Biochemist: How does a binder grip exposed β-strands where glycines leave the backbone bare and polar side chains interrupt small hydrophobic patches? That is the problem on the afimbrial adhesin AFA-III of Escherichia coli.

The target is: HHHHHHGLVPRGSEECQVRVGDLTVAKTRGQLTDAAPIGPVTVQALGCNARQVALKADTDNFEQGKFFLISDNNRDKLYVNIRPMDNSAWTTDNGVFYKNDVGSWGGTIGIYVDGQQTNTPPGNYTLTLTGGYWAKDNKQGFTPSGTTGTTKLTVT

The starting 86-residue minibinder is: GEVEFDFTNLDFNMDEDDDDEYLMQFMKAYLQFAQFYLYVLQEYYKAKEEGDEELKEQLKKFLENYEKQLKILAKLIEKYEKALKQ

This is the structural model for those sequences.
Amino acid sequence: HHHHHHGLVPRGSEECQVRVGDLTVAKTRGQLTDAAPIGPVTVQALGCNARQVALKADTDNFEQGKFFLISDNNRDKLYVNIRPMDNSAWTTDNGVFYKNDVGSWGGTIGIYVDGQQTNTPPGNYTLTLTGGYWAKDNKQGFTPSGTTGTTKLTVT
Amino acid sequence: GEVEFDFTNLDFNMDEDDDDEYLMQFMKAYLQFAQFYLYVLQEYYKAKEEGDEELKEQLKKFLENYEKQLKILAKLIEKYEKALKQ
Repeated sequence: HHHHHHGLVPRGSEECQVRVGDLTVAKTRGQLTDAAPIGPVTVQALGCNARQVALKADTDNFEQGKFFLISDNNRDKLYVNIRPMDNSAWTTDNGVFYKNDVGSWGGTIGIYVDGQQTNTPPGNYTLTLTGGYWAKDNKQGFTPSGTTGTTKLTVT
Repeated sequence: GEVEFDFTNLDFNMDEDDDDEYLMQFMKAYLQFAQFYLYVLQEYYKAKEEGDEELKEQLKKFLENYEKQLKILAKLIEKYEKALKQ
């Protein structure tokens, strides 16, 4: 139900806008391995000439240096690593995953199960990522700007 | 052994609808990027016609990035399609 990002082409020094796509997928417990990503999360960022494109995980999806999808009952976690599929350089800092170089960028982020978690209880698991940017030069951290994308995984 | 090397035999294809759905996620991403590429290409030509060299160059760099992403997605789709057909 997404419109085609029309009107996202900023003119002049307009604010960096980062769209994050939704992903809905189902897997059996036995498929929860690092052999392939759960699926692609699309990212489309324009107007970011002096900004680092960034994604921030909800506080419910990041703890002690690790990202995870959280079950609907908030009791079970599926730990994941977040990596760009074009192998561009990104850094994680306190739940924010940001591109090392400034500039507009489009591409896919892969969400990879951390190791083998084949005993994950069945249920519905969610990871929420908010698009925005990181201010490299003034250490202001993450500024939300754009959309929020939700990854929903049904484990059976 | 060789069974460990070829995991596709263990799939039974009983998940064939799920495997198709997985591949479709990558195809959906490809189409989304292709549609957005065409939109930005239109904006690039508008900037060129208007003589807006700064915007034109910004959009050109973005389009070059998107061409890379489309190629990456095409290779991933081919890879996963082959894995499903083993």

Structural biologist: It lays two helices against those strands. All structures and binding changes here come from computation, not measurement.

Biochemist: Which binds more strongly, the starting binder or its Phe36→Trp/Gln69→Asn variant?

Structural biologist: The start, our baseline, is predicted to be stronger. Trp36 trades target Leu46 for Val43. The shorter Asn69 keeps a hydrogen bond to the backbone of target Gly106 but loses the one to Asp86. Either substitution could be responsible.

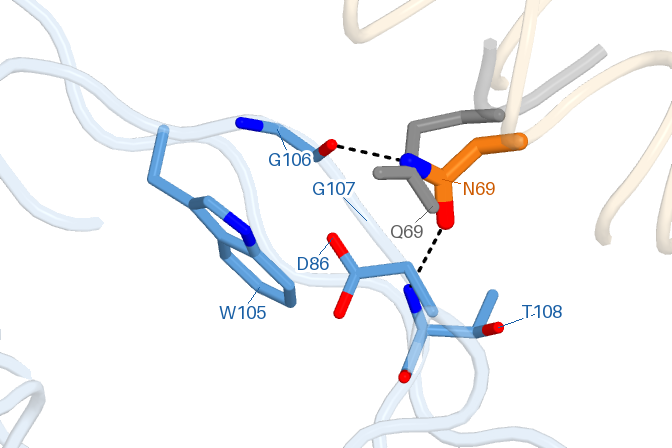
Gln69→Asn, with the old side chain gray, the new one orange, and target residues including Asp86 and Gly106 blue. In every panel, a dashed line is a polar contact in that particular model; only those that persist from model to model count as bonds in the text.

Biochemist: Is Glu43→Lys/Gln69→Leu a gain-of-binding variant?

Structural biologist: No, predicted binding falls sharply, and no reliable complex emerges. Lysine reverses the charge that pairs with target Arg11, while leucine cannot make Gln69's hydrogen bonds. Both are plausible costs.

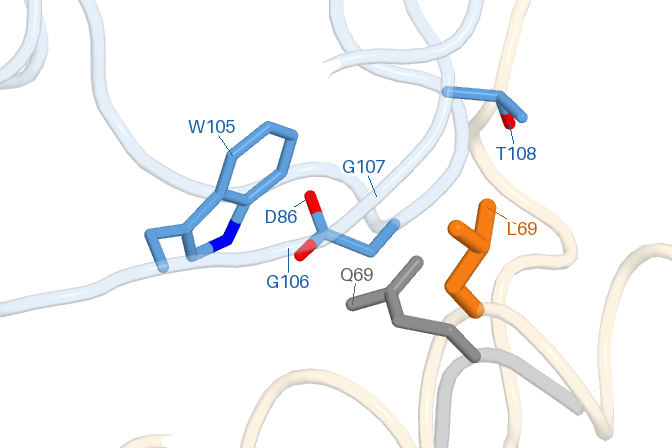
Gln69→Leu, overlaid on the baseline pose near target Asp86 and Gly106.

Biochemist: Does Gln25→Glu/Glu50→Lys reduce affinity?

Structural biologist: Yes, the computed loss is large. Glu25 lacks glutamine's amide donor and gives up the hydrogen bond to the backbone of target Thr24, along with contact with Pro40. Lys50 forfeits a salt bridge to target Arg11.

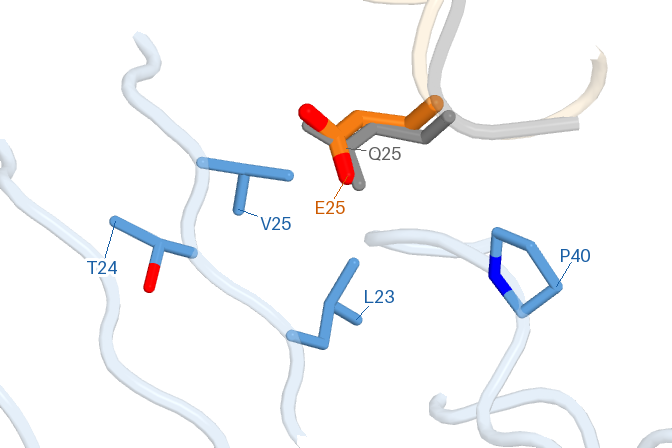
Gln25→Glu beside target Leu23, Thr24, Val25 and Pro40.

Biochemist: Does Gln35→Met/Asp52→Asn improve complementarity?

Structural biologist: No, modelled binding is about unchanged. Met35 loses a hydrogen bond to target His4, and binder loop position 52 has no lasting contact either way. That histidine belongs to the target's purification tag, and the bond seems dispensable.

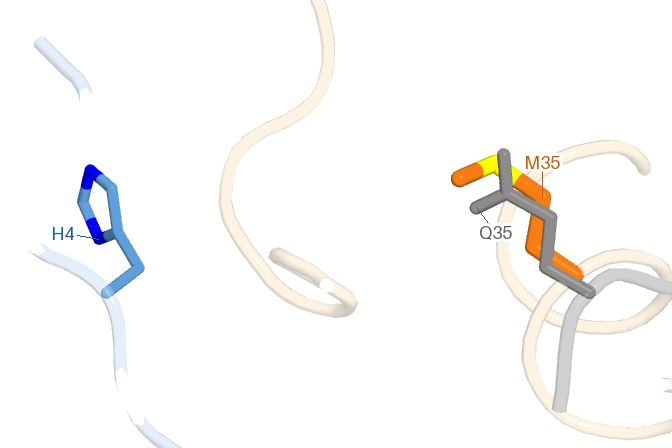
Gln35→Met near target His4.

Biochemist: How does Glu43→Asp/Ile72→Glu rank against the baseline?

Structural biologist: The baseline is predicted to bind far more strongly. The variant cannot be placed reliably, but Glu72 would bring a negative charge to where isoleucine rests against target Asp86, suggesting repulsion. The shorter Asp43 might also struggle to reach target Arg11.

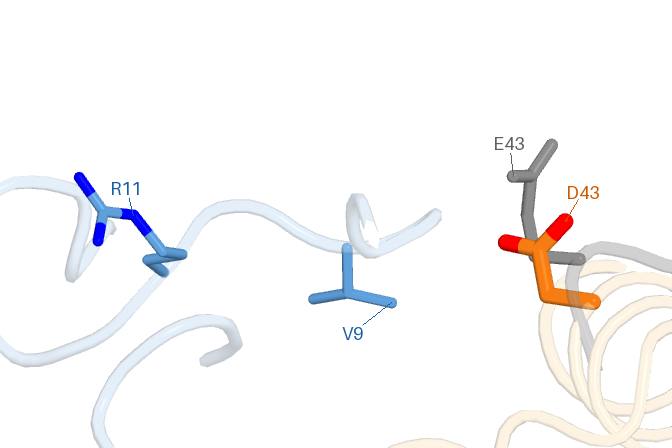
Glu43→Asp with target Val9 and Arg11.

Biochemist: Does Gln25→Leu/Gln58→Leu count as a gain?

Structural biologist: No, it is expected to lose much of its binding, and its placement is uncertain. Gln58 only grazes target Asn49, so I suspect Leu25, whose side chain cannot hydrogen-bond to target Thr24, though neither substitution is tested alone.

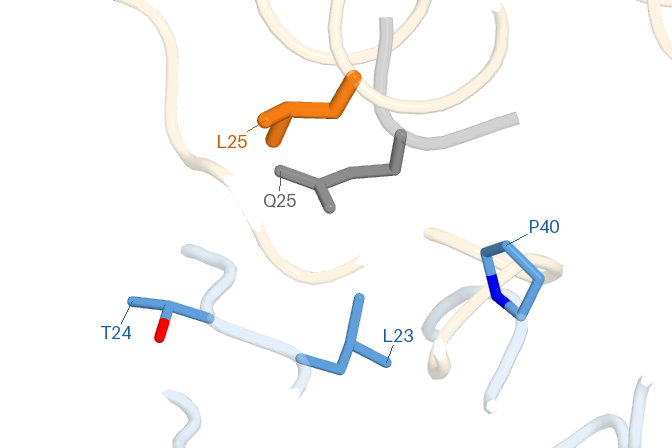
Gln25→Leu, superimposed on the baseline pose beside target Leu23, Thr24 and Pro40.

Biochemist: Does Phe33→Asp/Gln58→Tyr lower affinity?

Structural biologist: Yes, predicted affinity drops. Phe33 covers target Thr42, Gln44, Gly107 and Thr108, a patch the small, charged aspartate hardly reaches. Binder Gln32 also lets go of target Thr42. Tyr58 adds hydrogen bonds to target Ser104 and the Gly47 backbone, apparently without making up the difference.

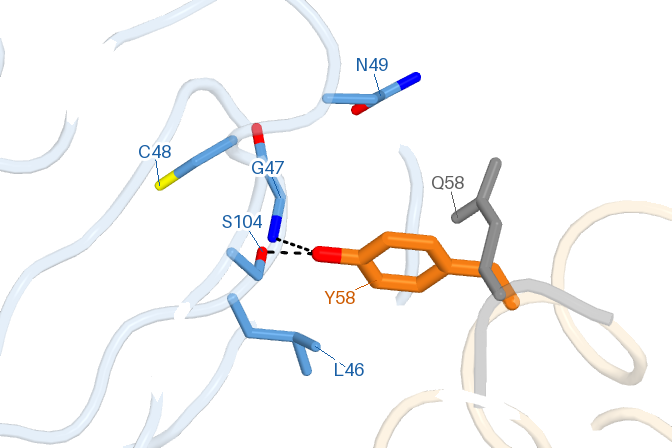
Gln58→Tyr near target Gly47, Asn49 and Ser104.

Biochemist: Is the fit better with Phe26→Val/Tyr66→His?

Structural biologist: No, computed binding worsens. Phe26 spans target Gly39, Pro40 and Met85, whereas valine only brushes Pro40. His66 stays against target Gln44 but loses tyrosine's hydrogen bond to it and the contact with Gly106. Both replacements may simply be too short.

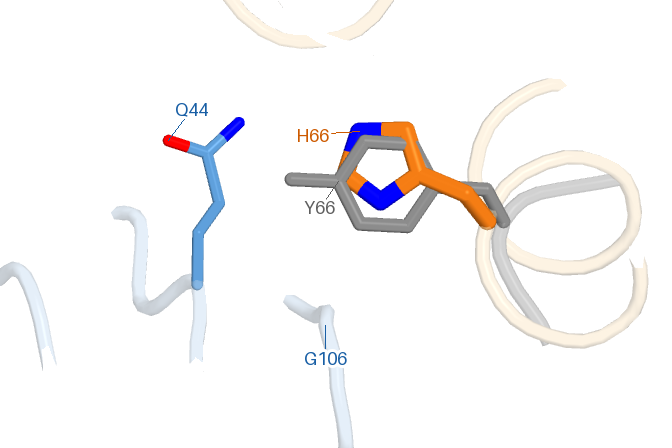
Tyr66→His beside target Gln44 and Gly106.

Biochemist: Which is stronger, Lys61→Gln/Phe62→Leu or the baseline?

Structural biologist: The variant is predicted to be stronger and becomes the baseline. Binder position 61 has no persistent contact before or after. Leu62 keeps target Ser104 and Trp105 while releasing Leu46 and Gly106. Meanwhile, binder Asn65 gains target Trp105, and binder Phe33 gains target Gly106. A smaller hydrophobe may let its neighbours settle, although removing lysine's charge could also matter.

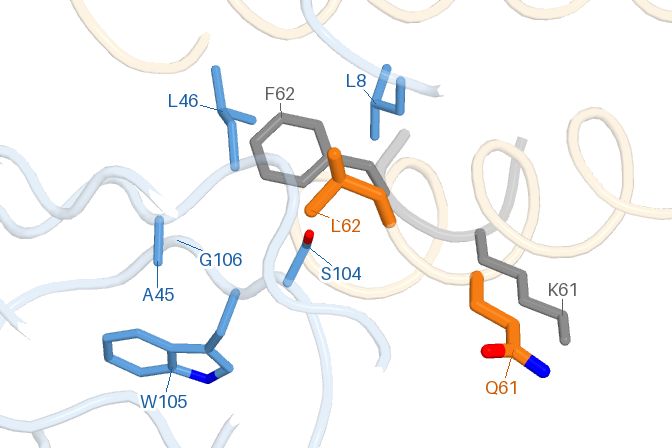
Lys61→Gln/Phe62→Leu with target Leu46, Ser104, Trp105 and Gly106.

Biochemist: On that baseline, does Ala29→Glu/Leu55→Val gain binding?

Structural biologist: No, modelled binding drops steeply, leaving no dependable arrangement. Ala29 sits just at the edge of target Thr42 and Thr108, so glutamate would probably crowd the interface and bury a charge. Leu55 has no stable target contact in this baseline.

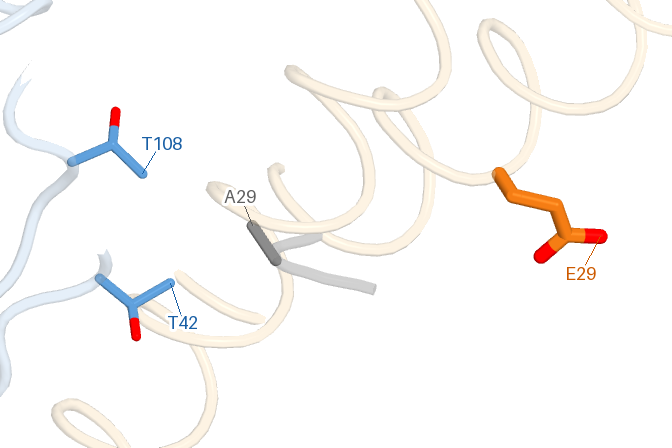
Ala29→Glu, overlaid on the baseline pose by target Thr42 and Thr108.

Biochemist: Does Tyr66→Ala/Tyr80→Ser cost affinity?

Structural biologist: Yes, it is expected to. Alanine removes the ring lying on target Gly106, and Ser80 loses a glancing contact with target Ala36 and Pro37. Since glycine has no side chain, covering it probably takes a large residue from the binder.

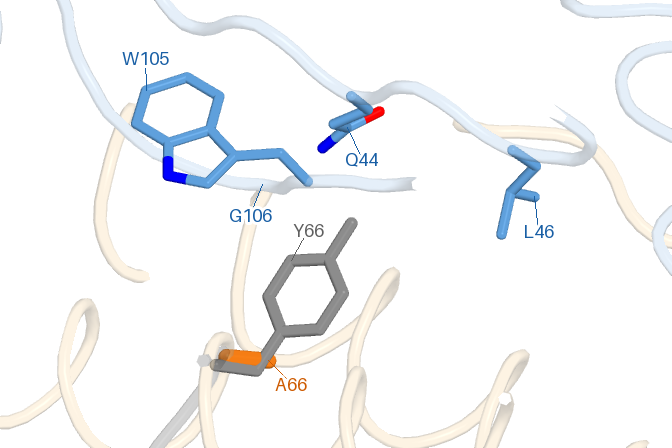
Tyr66→Ala near target Gln44, Leu46, Trp105 and Gly106.

Biochemist: Does Leu55→Arg/Gln69→Asn make the interface more complementary?

Structural biologist: No, predicted binding stays about level. Arg55 gains a hydrogen bond to the backbone of target Val9 but lies against the like-charged Arg11. Asn69 again loses target Asp86. Gains and losses may cancel, or that bond may matter only modestly. The baseline stays.

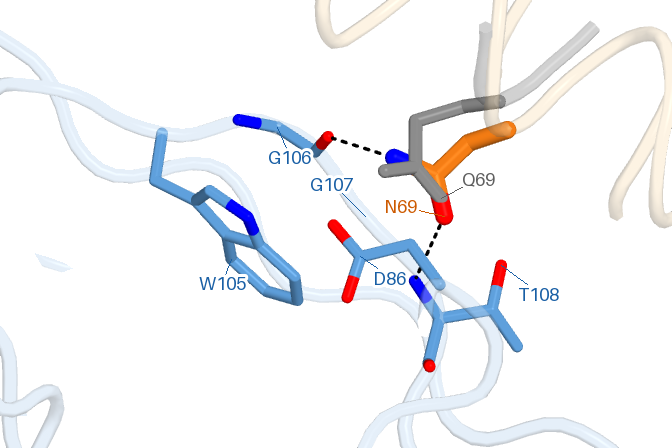
Gln69→Asn with target Asp86, Gly106 and Gly107.

Biochemist: Where does Phe26→Met/Asp52→Asn rank?

Structural biologist: Below the baseline in computed binding. Met26 still touches target Pro40 and Met85, so its contacts alone don't explain this, though binder Tyr22 loses its hydrogen bond to the backbone of target Pro37. Asn52 makes no lasting contact and also appears in the earlier neutral pair, which points toward the missing ring.

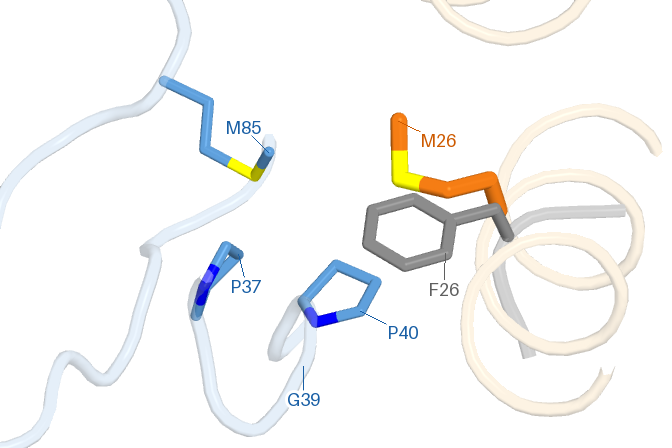
Phe26→Met beside target Pro37, Pro40 and Met85.

Biochemist: Should Tyr22→Phe/Phe33→Leu be considered a gain?

Structural biologist: Yes, predicted binding improves, making this the baseline. Without the hydroxyl, Phe22 loses the hydrogen bond to target Pro37 and only skims that region. Leu33 retains target Thr42, Gln44 and Gly107, and binder Ala29 now meets target Pro40, perhaps reflecting a closer fit. Yet binder Gln69 loses its hydrogen bond to target Gly106, so the contacts explain the gain poorly.

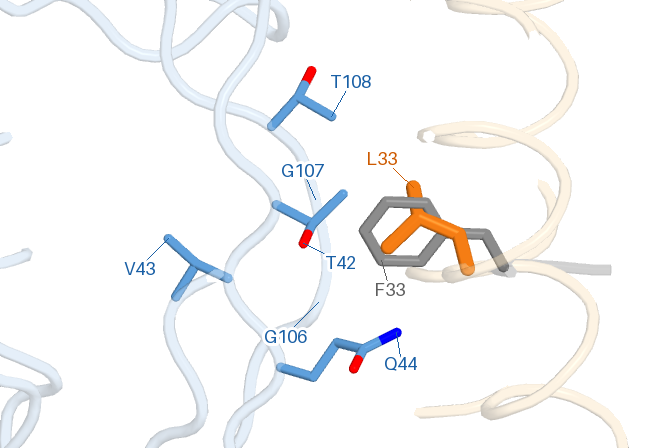
Phe33→Leu near target Thr42, Gln44, Gly107 and Thr108.

Biochemist: Does Tyr66→Phe/Ile72→Met weaken binding?

Structural biologist: Yes, modelled affinity falls. Phe66 and Met72 keep their respective target partners, Gly106 and Asp86. However, binder Leu33 loses target Gln44, and binder Asn65 loses both target Trp105 and its hydrogen bond to Gly106. Either substitution might shift how the helices sit.

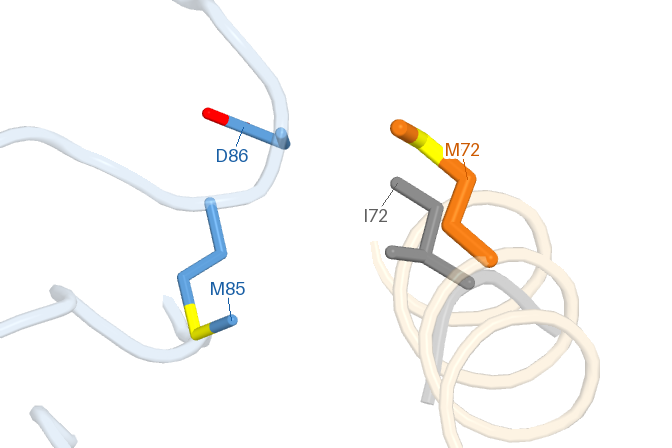
Ile72→Met beside target Met85 and Asp86.

Biochemist: Which design is best overall?

Structural biologist: The one carrying Tyr22→Phe/Phe33→Leu/Lys61→Gln/Phe62→Leu. It is predicted to bind far better than the start, with a confidently modelled interface.

Its sequence is: GEVEFDFTNLDFNMDEDDDDEFLMQFMKAYLQLAQFYLYVLQEYYKAKEEGDEELKEQLKQLLENYEKQLKILAKLIEKYEKALKQ

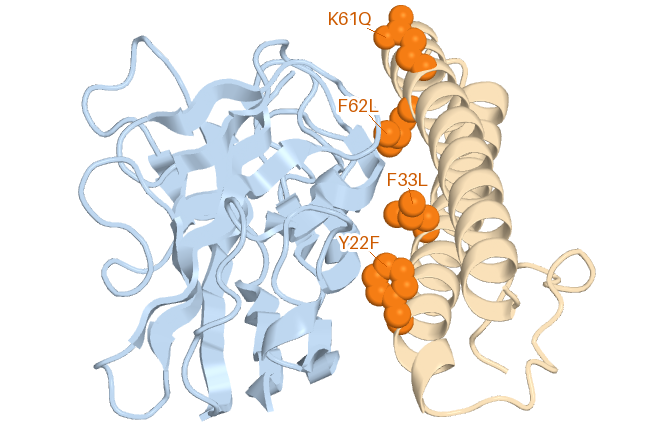
The final complex, with the target pale blue, the binder pale orange, and side chains that differ from the start as orange spheres.

Biochemist: So what does this target want?

Structural biologist: The predictions favor hydrophobic side chains sized to each patch. On the binder, that means phenylalanine at 26 over target Pro40 and Met85, phenylalanine at 36 by target Leu46, and tyrosine at 66 over target Gly106. Leucine appears to suit 33 and 62, and small alanine suits 29. Around these, neutral amides supply hydrogen bonds: binder Gln25, Gln32, Asn65 and Gln69 reach target Thr24, Thr42, Gly106 and Asp86, respectively.

They disfavor acidic residues at binder positions 25, 29, 33 and 72, leucine in place of Gln25 or Gln69, and smaller side chains at 26 or 66. Because the substitutions come in pairs, each single-position preference remains an inference.